# Nanobody variants against hemerythrin

The target is a bacterial hemerythrin.

Target sequence: MTQTPDLDVRELAPAQRHSTIFGTWSALPPGEAFILVNDHDPKPLSYQFAAEHPGEYTWDYQENGPEVWRVKIGKTDKSA

Starting nanobody, numbered sequentially: EVKLVESGGGLVQPGGSLRLSCAASGRISDIIIMGWYRQTPGKQRDLVAGIVSNGLLLYGDSVKGRFTISRDNTKNTVYLQMNSLKPEDTAVYYCAAWDKRYYNRGEPAYWGQGTQVTVSS

Modelled complex:
Amino acid sequence: MTQTPDLDVRELAPAQRHSTIFGTWSALPPGEAFILVNDHDPKPLSYQFAAEHPGEYTWDYQENGPEVWRVKIGKTDKSA
Amino acid sequence: EVKLVESGGGLVQPGGSLRLSCAASGRISDIIIMGWYRQTPGKQRDLVAGIVSNGLLLYGDSVKGRFTISRDNTKNTVYLQMNSLKPEDTAVYYCAAWDKRYYNRGEPAYWGQGTQVTVSS
């Protein structure tokens, strides 16, 4: 619980990054998270999370570039 | 099309250990996560453990510290080492895989047939 693991996608081909990020988030148990490590601002992903999974995710920037971007992406605890 | 074949289930006494294996074949280059789910009658399948293609490990809260997932990349096989087994671990264990083309379904794209694990005295 106290360790949030890194999901470093910088070594993945760009075409694989989106599916790996969303697949990992979908597989997370409630209340768990990972740190996305990316080489550019992943803000477009946050728009997709907001559109498709409102209230189901968390998004917390940990490092804001310019070379390395870290975002803690989580799954909310079971709702209602 | 991906085929997942599980092995290693069985009957074991409380406190015992089992090791499950899952071999993947077919169009495996598209797999982004492999792992294990388990199901008891009348309940949904719950994540037990998963391994993401970059090496990140996921564990369900009830198995942390007791179960270990690992991968043999040369055989496209994942293993689940289950130690300190309890009666509440009794379930059908399913190998599962996420595909990069179908990640937005919110669930694994491929499932094995399941292997029964029974922990009883």
């Amino acid at each position: 619980m106290t360790q949030t693991p890194d999901l470093d996608v910088r070594e993945l081909a760009p075409a694989q990054r989106h599916s790996t990020i969303f697949g990992t988030w979908s597989a997370l148990p409630p209340g768990e998270a990972f740190i996305l490590v990316n080489d550019h601002d992943p803000k477009p992903l946050s728009y997709q999370f907001a559109a498709e999974h409102p209230g189901e995710y968390t998004w917390d920037y940990q490092e804001n570039g310019p070379e390395v971007w870290r975002v803690k992406i989580g799954k909310t605890d079971k709702s209602a | 099309e991906v085929k997942l074949v599980e092995s290693g289930g069985g009957l074991v006494q409380p406190g015992g250990s089992l090791r499950l294996s899952c071999a993947a074949s077919g169009r495996i280059s598209d797999i982004i996560i492999m792992g294990w789910y388990r199901q008891t009658p009348g309940k949904q399948r719950d994540l037990v453990a998963g391994i993401v293609s970059n090496g990140l490990l996921l564990y369900g809260d009830s198995v942390k510290g007791r179960f270990t997932i690992s991968r043999d990349n040369t055989k496209n096989t994942v293993y689940l080492q289950m130690n300190s087994l309890k009666p509440e671990d009794t379930a059908v264990y399913y190998c599962a895989a996420w595909d990069k083309r179908y990640y937005n379904r919110g669930e694994p794209a491929y499932w094995g047939q399941g292997t029964q694990v029974t922990v009883s005295s």

All structures and changes in binding described here come from prediction rather than measurement.

## The CDR3 aromatics

The first variant carries Tyr103→His in the binder, replacing a tyrosine that hydrogen-bonds to target His18 and rests against Ser19 and Phe22. Compared with the starting design, our initial baseline, the predicted binding verdict is unfavorable. The histidine cannot be placed reliably, but its smaller ring may cover this target helix less well.

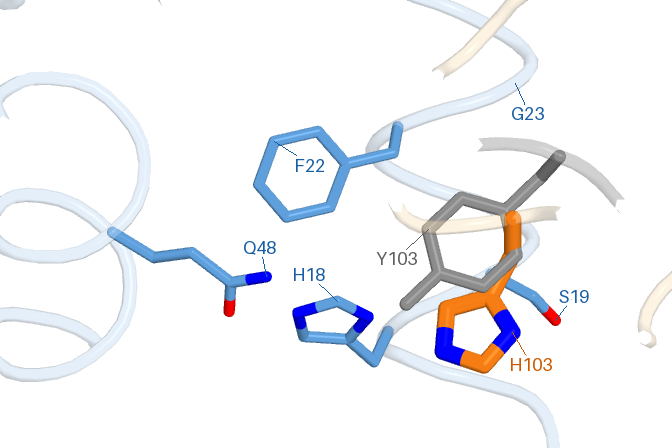
Tyr103→His, with the old side chain in gray, the new one in orange, and target residues including His18, Ser19 and Phe22 in blue. Dashes in these pictures mark polar contacts in a single prediction; the discussion ignores those that don't recur across predictions.

Tyr103→Arg replaces the same ring with a long, positively charged side chain. Introducing it greatly decreases predicted affinity. No dependable pose emerges, though a flexible cation is plausibly a poor substitute for an aromatic ring beside target Phe22.

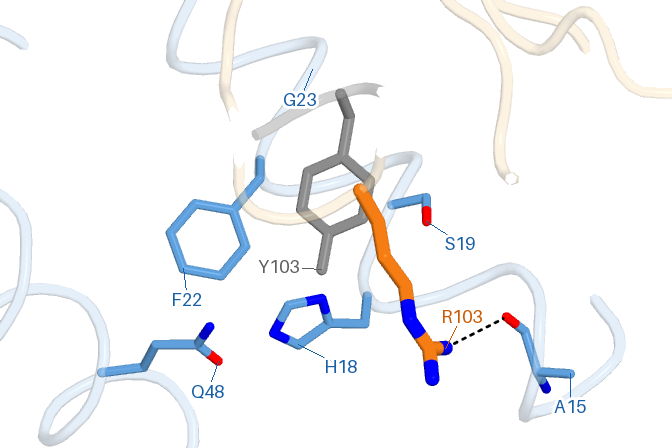
Tyr103→Arg near target Ala15, His18, Ser19 and Phe22.

Tyr103→Gln puts a neutral amide in place of that tyrosine. Its predicted affinity is sharply diminished versus the baseline. The new contacts are uncertain, but the ability to hydrogen-bond seems insufficient without a ring, and Tyr103 stays.

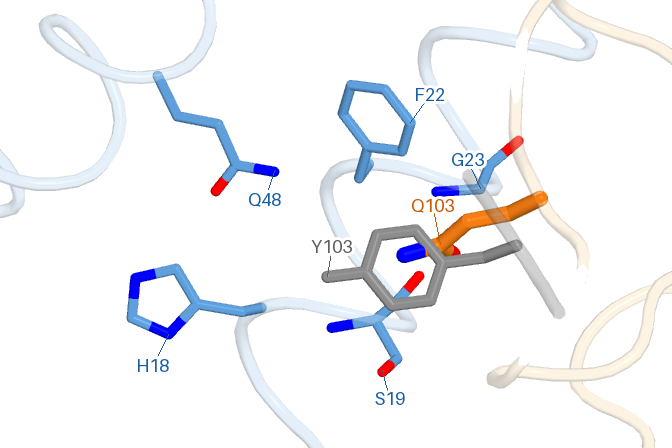
Tyr103→Gln near target His18, Ser19 and Phe22.

Trp98→Glu changes a binder residue that lies against target Ser26 and Ala27. The modelled interaction suffers badly. Glutamate's placement is unresolved; it probably gives up broad nonpolar packing and brings a charge that is costly to shield from water.

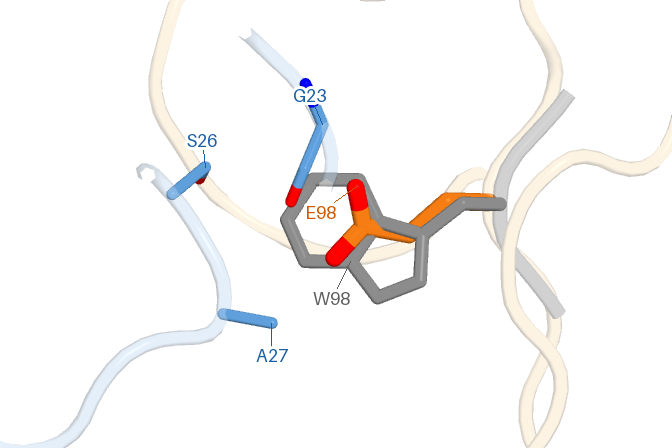
Trp98→Glu beside target Gly23, Ser26 and Ala27.

## CDR1 against the helix

Ile33→Val trims one carbon from a binder side chain that contacts target Gly23 and Thr24. Against the baseline, predicted binding is weaker. There is no trustworthy pose, but target glycine offers no side chain to meet, so the binder may need isoleucine's reach.

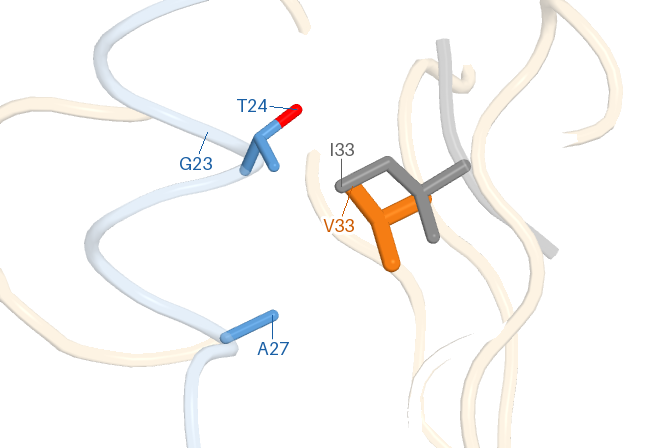
Ile33→Val beside target Gly23, Thr24 and Ala27.

## CDR2 and the target's N-terminal strand and loop

Ser53→Ile alters a binder serine that has no consistent contact with the target. For this mutation, predicted binding is higher, and the variant becomes the baseline. Ile53 packs against Leu12 in a target loop, suggesting that an idle polar position now buries useful hydrophobic surface.

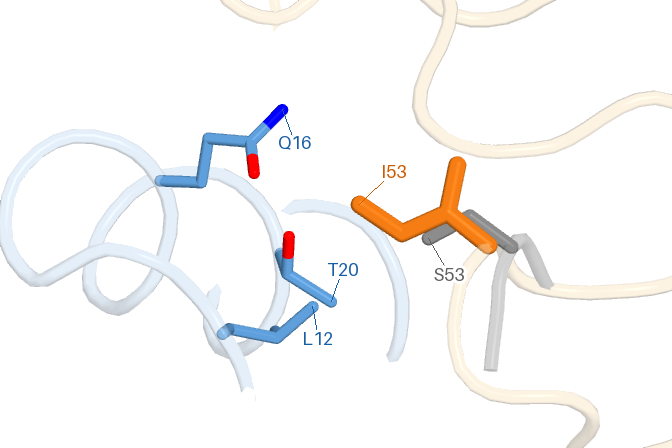
Ser53→Ile near target Leu12, Gln16 and Thr20.

Val52→Leu lengthens the neighboring binder residue, which only grazes target Leu7, Thr20 and Thr24. The computed verdict on binding is strongly unfavorable. The model settles on no clear arrangement. Valine's light contact need not mean spare room, and leucine may crowd the interface or distort CDR2.

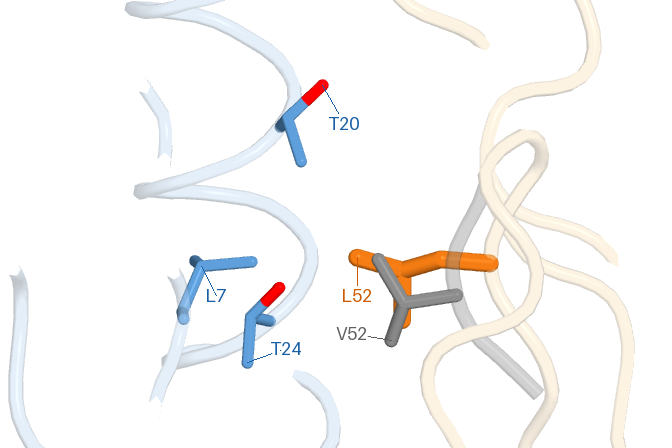
Val52→Leu among target Leu7, Thr20 and Thr24.

Asn54→Trp replaces a binder residue that hydrogen-bonds to the backbone of target Asp8. Introducing the tryptophan lowers predicted affinity steeply. It lies against target Leu12 and Gln16, but the hydrogen bond is gone and binder Ile53 loses its own contact with Leu12. The bulky ring appears to displace its neighbor.

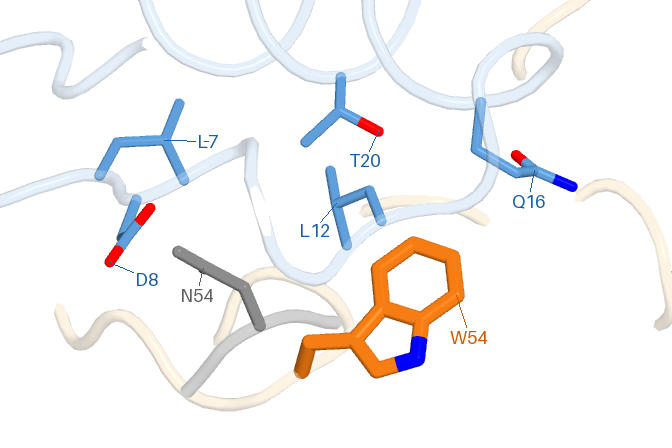
Asn54→Trp near target Asp8, Leu12 and Gln16.

Ile53→Phe puts an aromatic ring where the binder's isoleucine meets target Leu12. Expected affinity is greatly diminished versus the baseline, so Ile53 is retained. The ring's position is uncertain, but the comparison with serine and isoleucine suggests that this site suits a nonpolar group of moderate size.

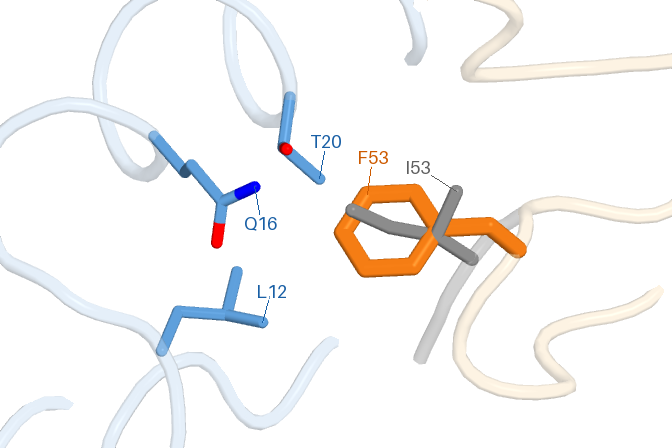
Ile53→Phe near target Leu12, Gln16 and Thr20.

Leu56→Met changes a binder residue that, in the baseline, touches target Pro5 and Leu7. The predicted interaction benefits, and Met56 joins Ile53 in the baseline. Methionine keeps those contacts and also reaches target Asp6, Thr24 and Phe34, probably because its unbranched chain can thread between the strands and the helix. Elsewhere, binder Tyr103 regains the hydrogen bond to target His18 seen in the starting design, while binder Ile33 loses contact with target Gly23.

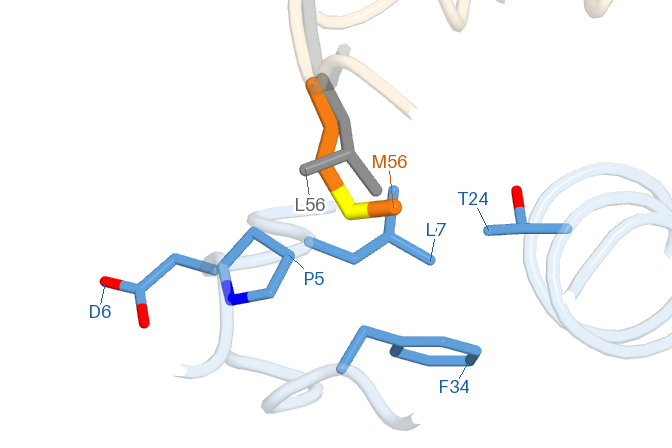
Leu56→Met among target Pro5, Asp6, Leu7, Thr24 and Phe34.

## The three CDRs around the helix

Tyr103→His is now made in the Ile53 and Met56 background, where the tyrosine hydrogen-bonds to target His18 and packs against His18, Ser19 and Phe22. Relative to this baseline, modelled binding is weaker. Histidine still touches Ser19 and Phe22 but no longer engages His18, which suggests that tyrosine's length and hydroxyl add to what a ring alone provides.

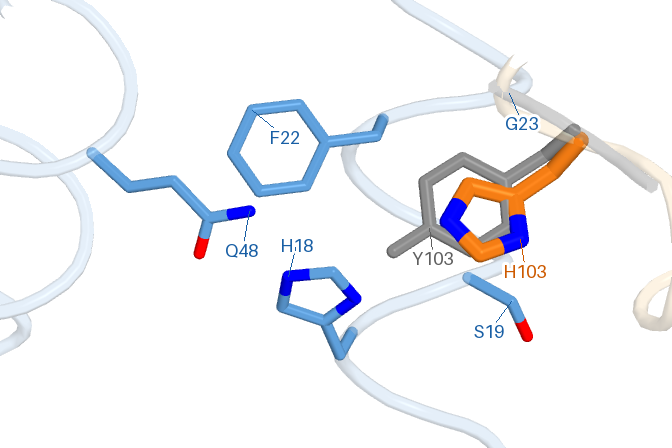
Tyr103→His beside target His18, Ser19 and Phe22.

Gly106→Ile adds a branched side chain at a binder CDR3 position that just brushes target Ser26. For this variant, predicted binding is much lower. Isoleucine makes no firmer contact with Ser26. Binder Ile33 recovers its contact with target Gly23, but binder Tyr103 loses its hydrogen bond to target His18, so the added bulk may shift the loop.

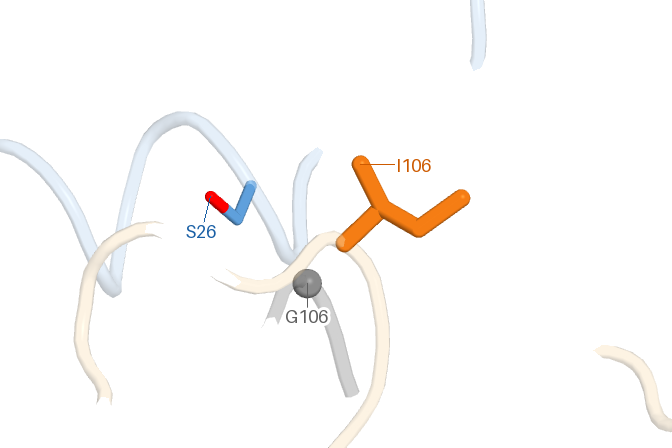
Gly106→Ile beside target Ser26.

Met56→Lys places a charge in CDR2 where the binder's methionine contacts target Pro5, Asp6, Leu7, Thr24 and Phe34. The predicted verdict is heavily unfavorable. No reliable bound arrangement is found. Lysine is also long and unbranched, so the likely problem is burying its charge in a largely nonpolar patch, even with Asp6 nearby.

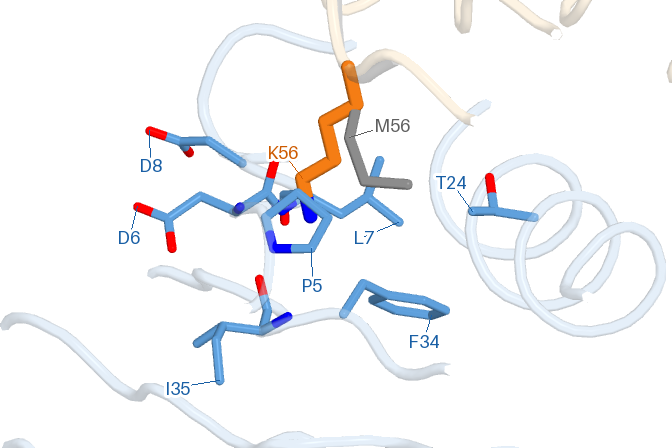
Met56→Lys, laid onto the earlier design's pose, near target Pro5, Asp6, Leu7, Thr24 and Phe34.

Gly106→Ala adds only a methyl group to the binder glycine that skims target Ser26. Introducing it decreases computed affinity. Alanine's contact with Ser26 remains marginal, while binder Tyr103 gains a backbone hydrogen bond with target Ser26 and a hydrogen bond to target Gln48. These contacts do not explain the decline. Taken with the isoleucine variant, it may mean that CDR3 needs glycine's small size or backbone freedom.

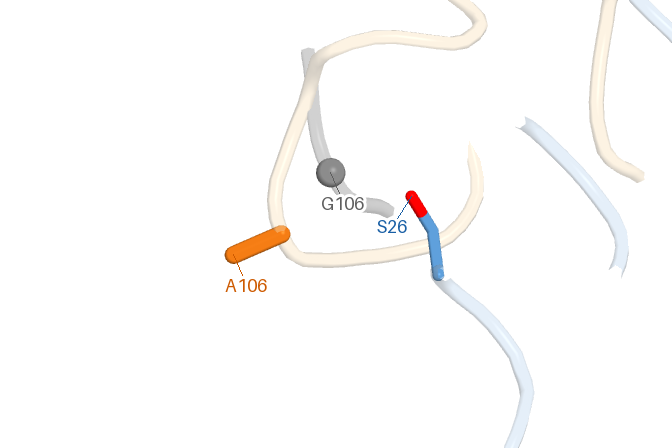
Gly106→Ala beside target Ser26.

Ile33→Thr puts a shorter, polar residue in CDR1, where the binder's isoleucine now rests on target Thr24. Predicted affinity falls far below the baseline. Threonine's contacts cannot be assigned with confidence. It resembles valine in shape, so its larger penalty hints that nonpolar character matters as well as length, although the two variants have different baselines.

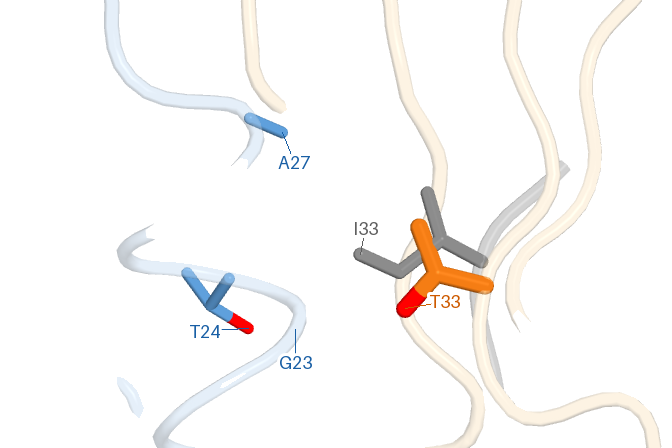
Ile33→Thr beside target Gly23, Thr24 and Ala27.

## The CDR2 tip

Asn54→Thr exchanges the binder amide that hydrogen-bonds to the target's Asp8 backbone for a compact, branched side chain. The modelled interaction benefits, and Thr54 is carried into the baseline. Threonine packs against target Leu7 and Leu12, while binder Ile53 keeps its place on Leu12. This fit apparently outweighs losing both the hydrogen bond and the contact between binder Ile32 and target Ser19.

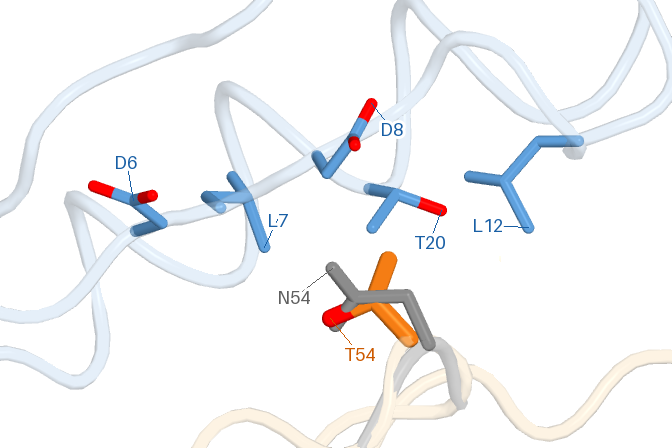
Asn54→Thr near target Leu7, Asp8 and Leu12.

Thr54→Ile enlarges the binder residue lying against target Leu7 and Leu12 and removes its hydroxyl. Versus the baseline, binding is predicted to be weaker. Isoleucine keeps both leucine contacts and adds target Asp8 and Val9, so lost packing is not the explanation. It may be too large, or may cover polar backbone without offering a hydrogen-bonding partner.

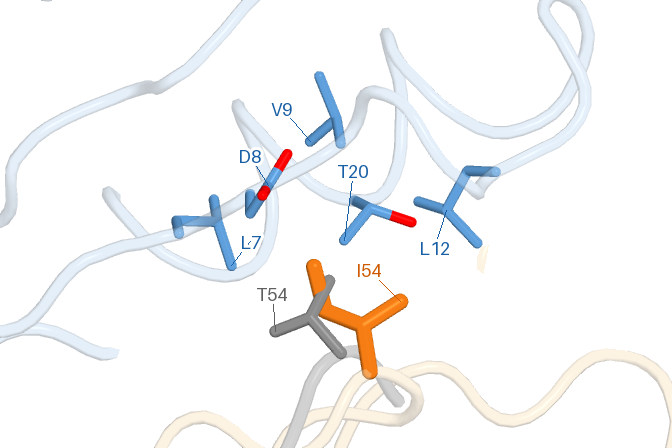
Thr54→Ile near target Leu7, Asp8, Val9 and Leu12.

## The interface as a whole

The best design combines Ser53→Ile, Asn54→Thr and Leu56→Met, all in CDR2, and is predicted to bind far better than the starting nanobody.

Final sequence: EVKLVESGGGLVQPGGSLRLSCAASGRISDIIIMGWYRQTPGKQRDLVAGIVITGMLLYGDSVKGRFTISRDNTKNTVYLQMNSLKPEDTAVYYCAAWDKRYYNRGEPAYWGQGTQVTVSS

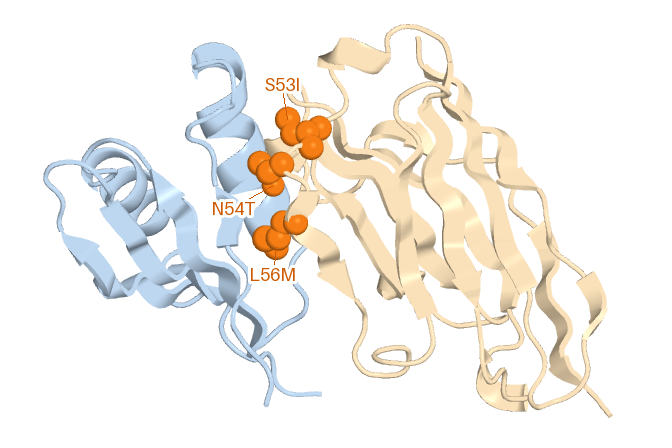
The final complex, with the target in pale blue, the binder in pale orange, and the side chains that differ from the start as orange spheres.

The final interface is modelled with confidence. On the CDR2 side, the predictions favor closely fitted, uncharged side chains: a medium aliphatic residue such as Ile53 on target Leu12, a compact Thr54 against target Leu7 and Leu12, and a flexible, nonpolar Met56 reaching from target Pro5 and Leu7 to Thr24 and Phe34.

Along the target helix, they favor aromatics in CDR3, with Trp98 over target Ser26 and Ala27, and Tyr103 covering target Ser19 and Phe22 while hydrogen-bonding to His18. Binder Ile33, Val52 and Gly106 are also preferred to the alternatives tried, despite making little direct contact in the final model. In the binder framework, Leu47 touches target Pro29, and Lys64 forms a salt bridge with target Glu32, which also lies near the like charge of binder Asp61. No variant tests these framework positions.

The predictions argue against charge at binder positions 56, 98 and 103, large rings at 53 and 54, added bulk at 52 and 106, and shorter or more polar residues at 33. Extra contacts do not guarantee better predicted binding, and appear to help only when the side chain's size and polarity suit the site.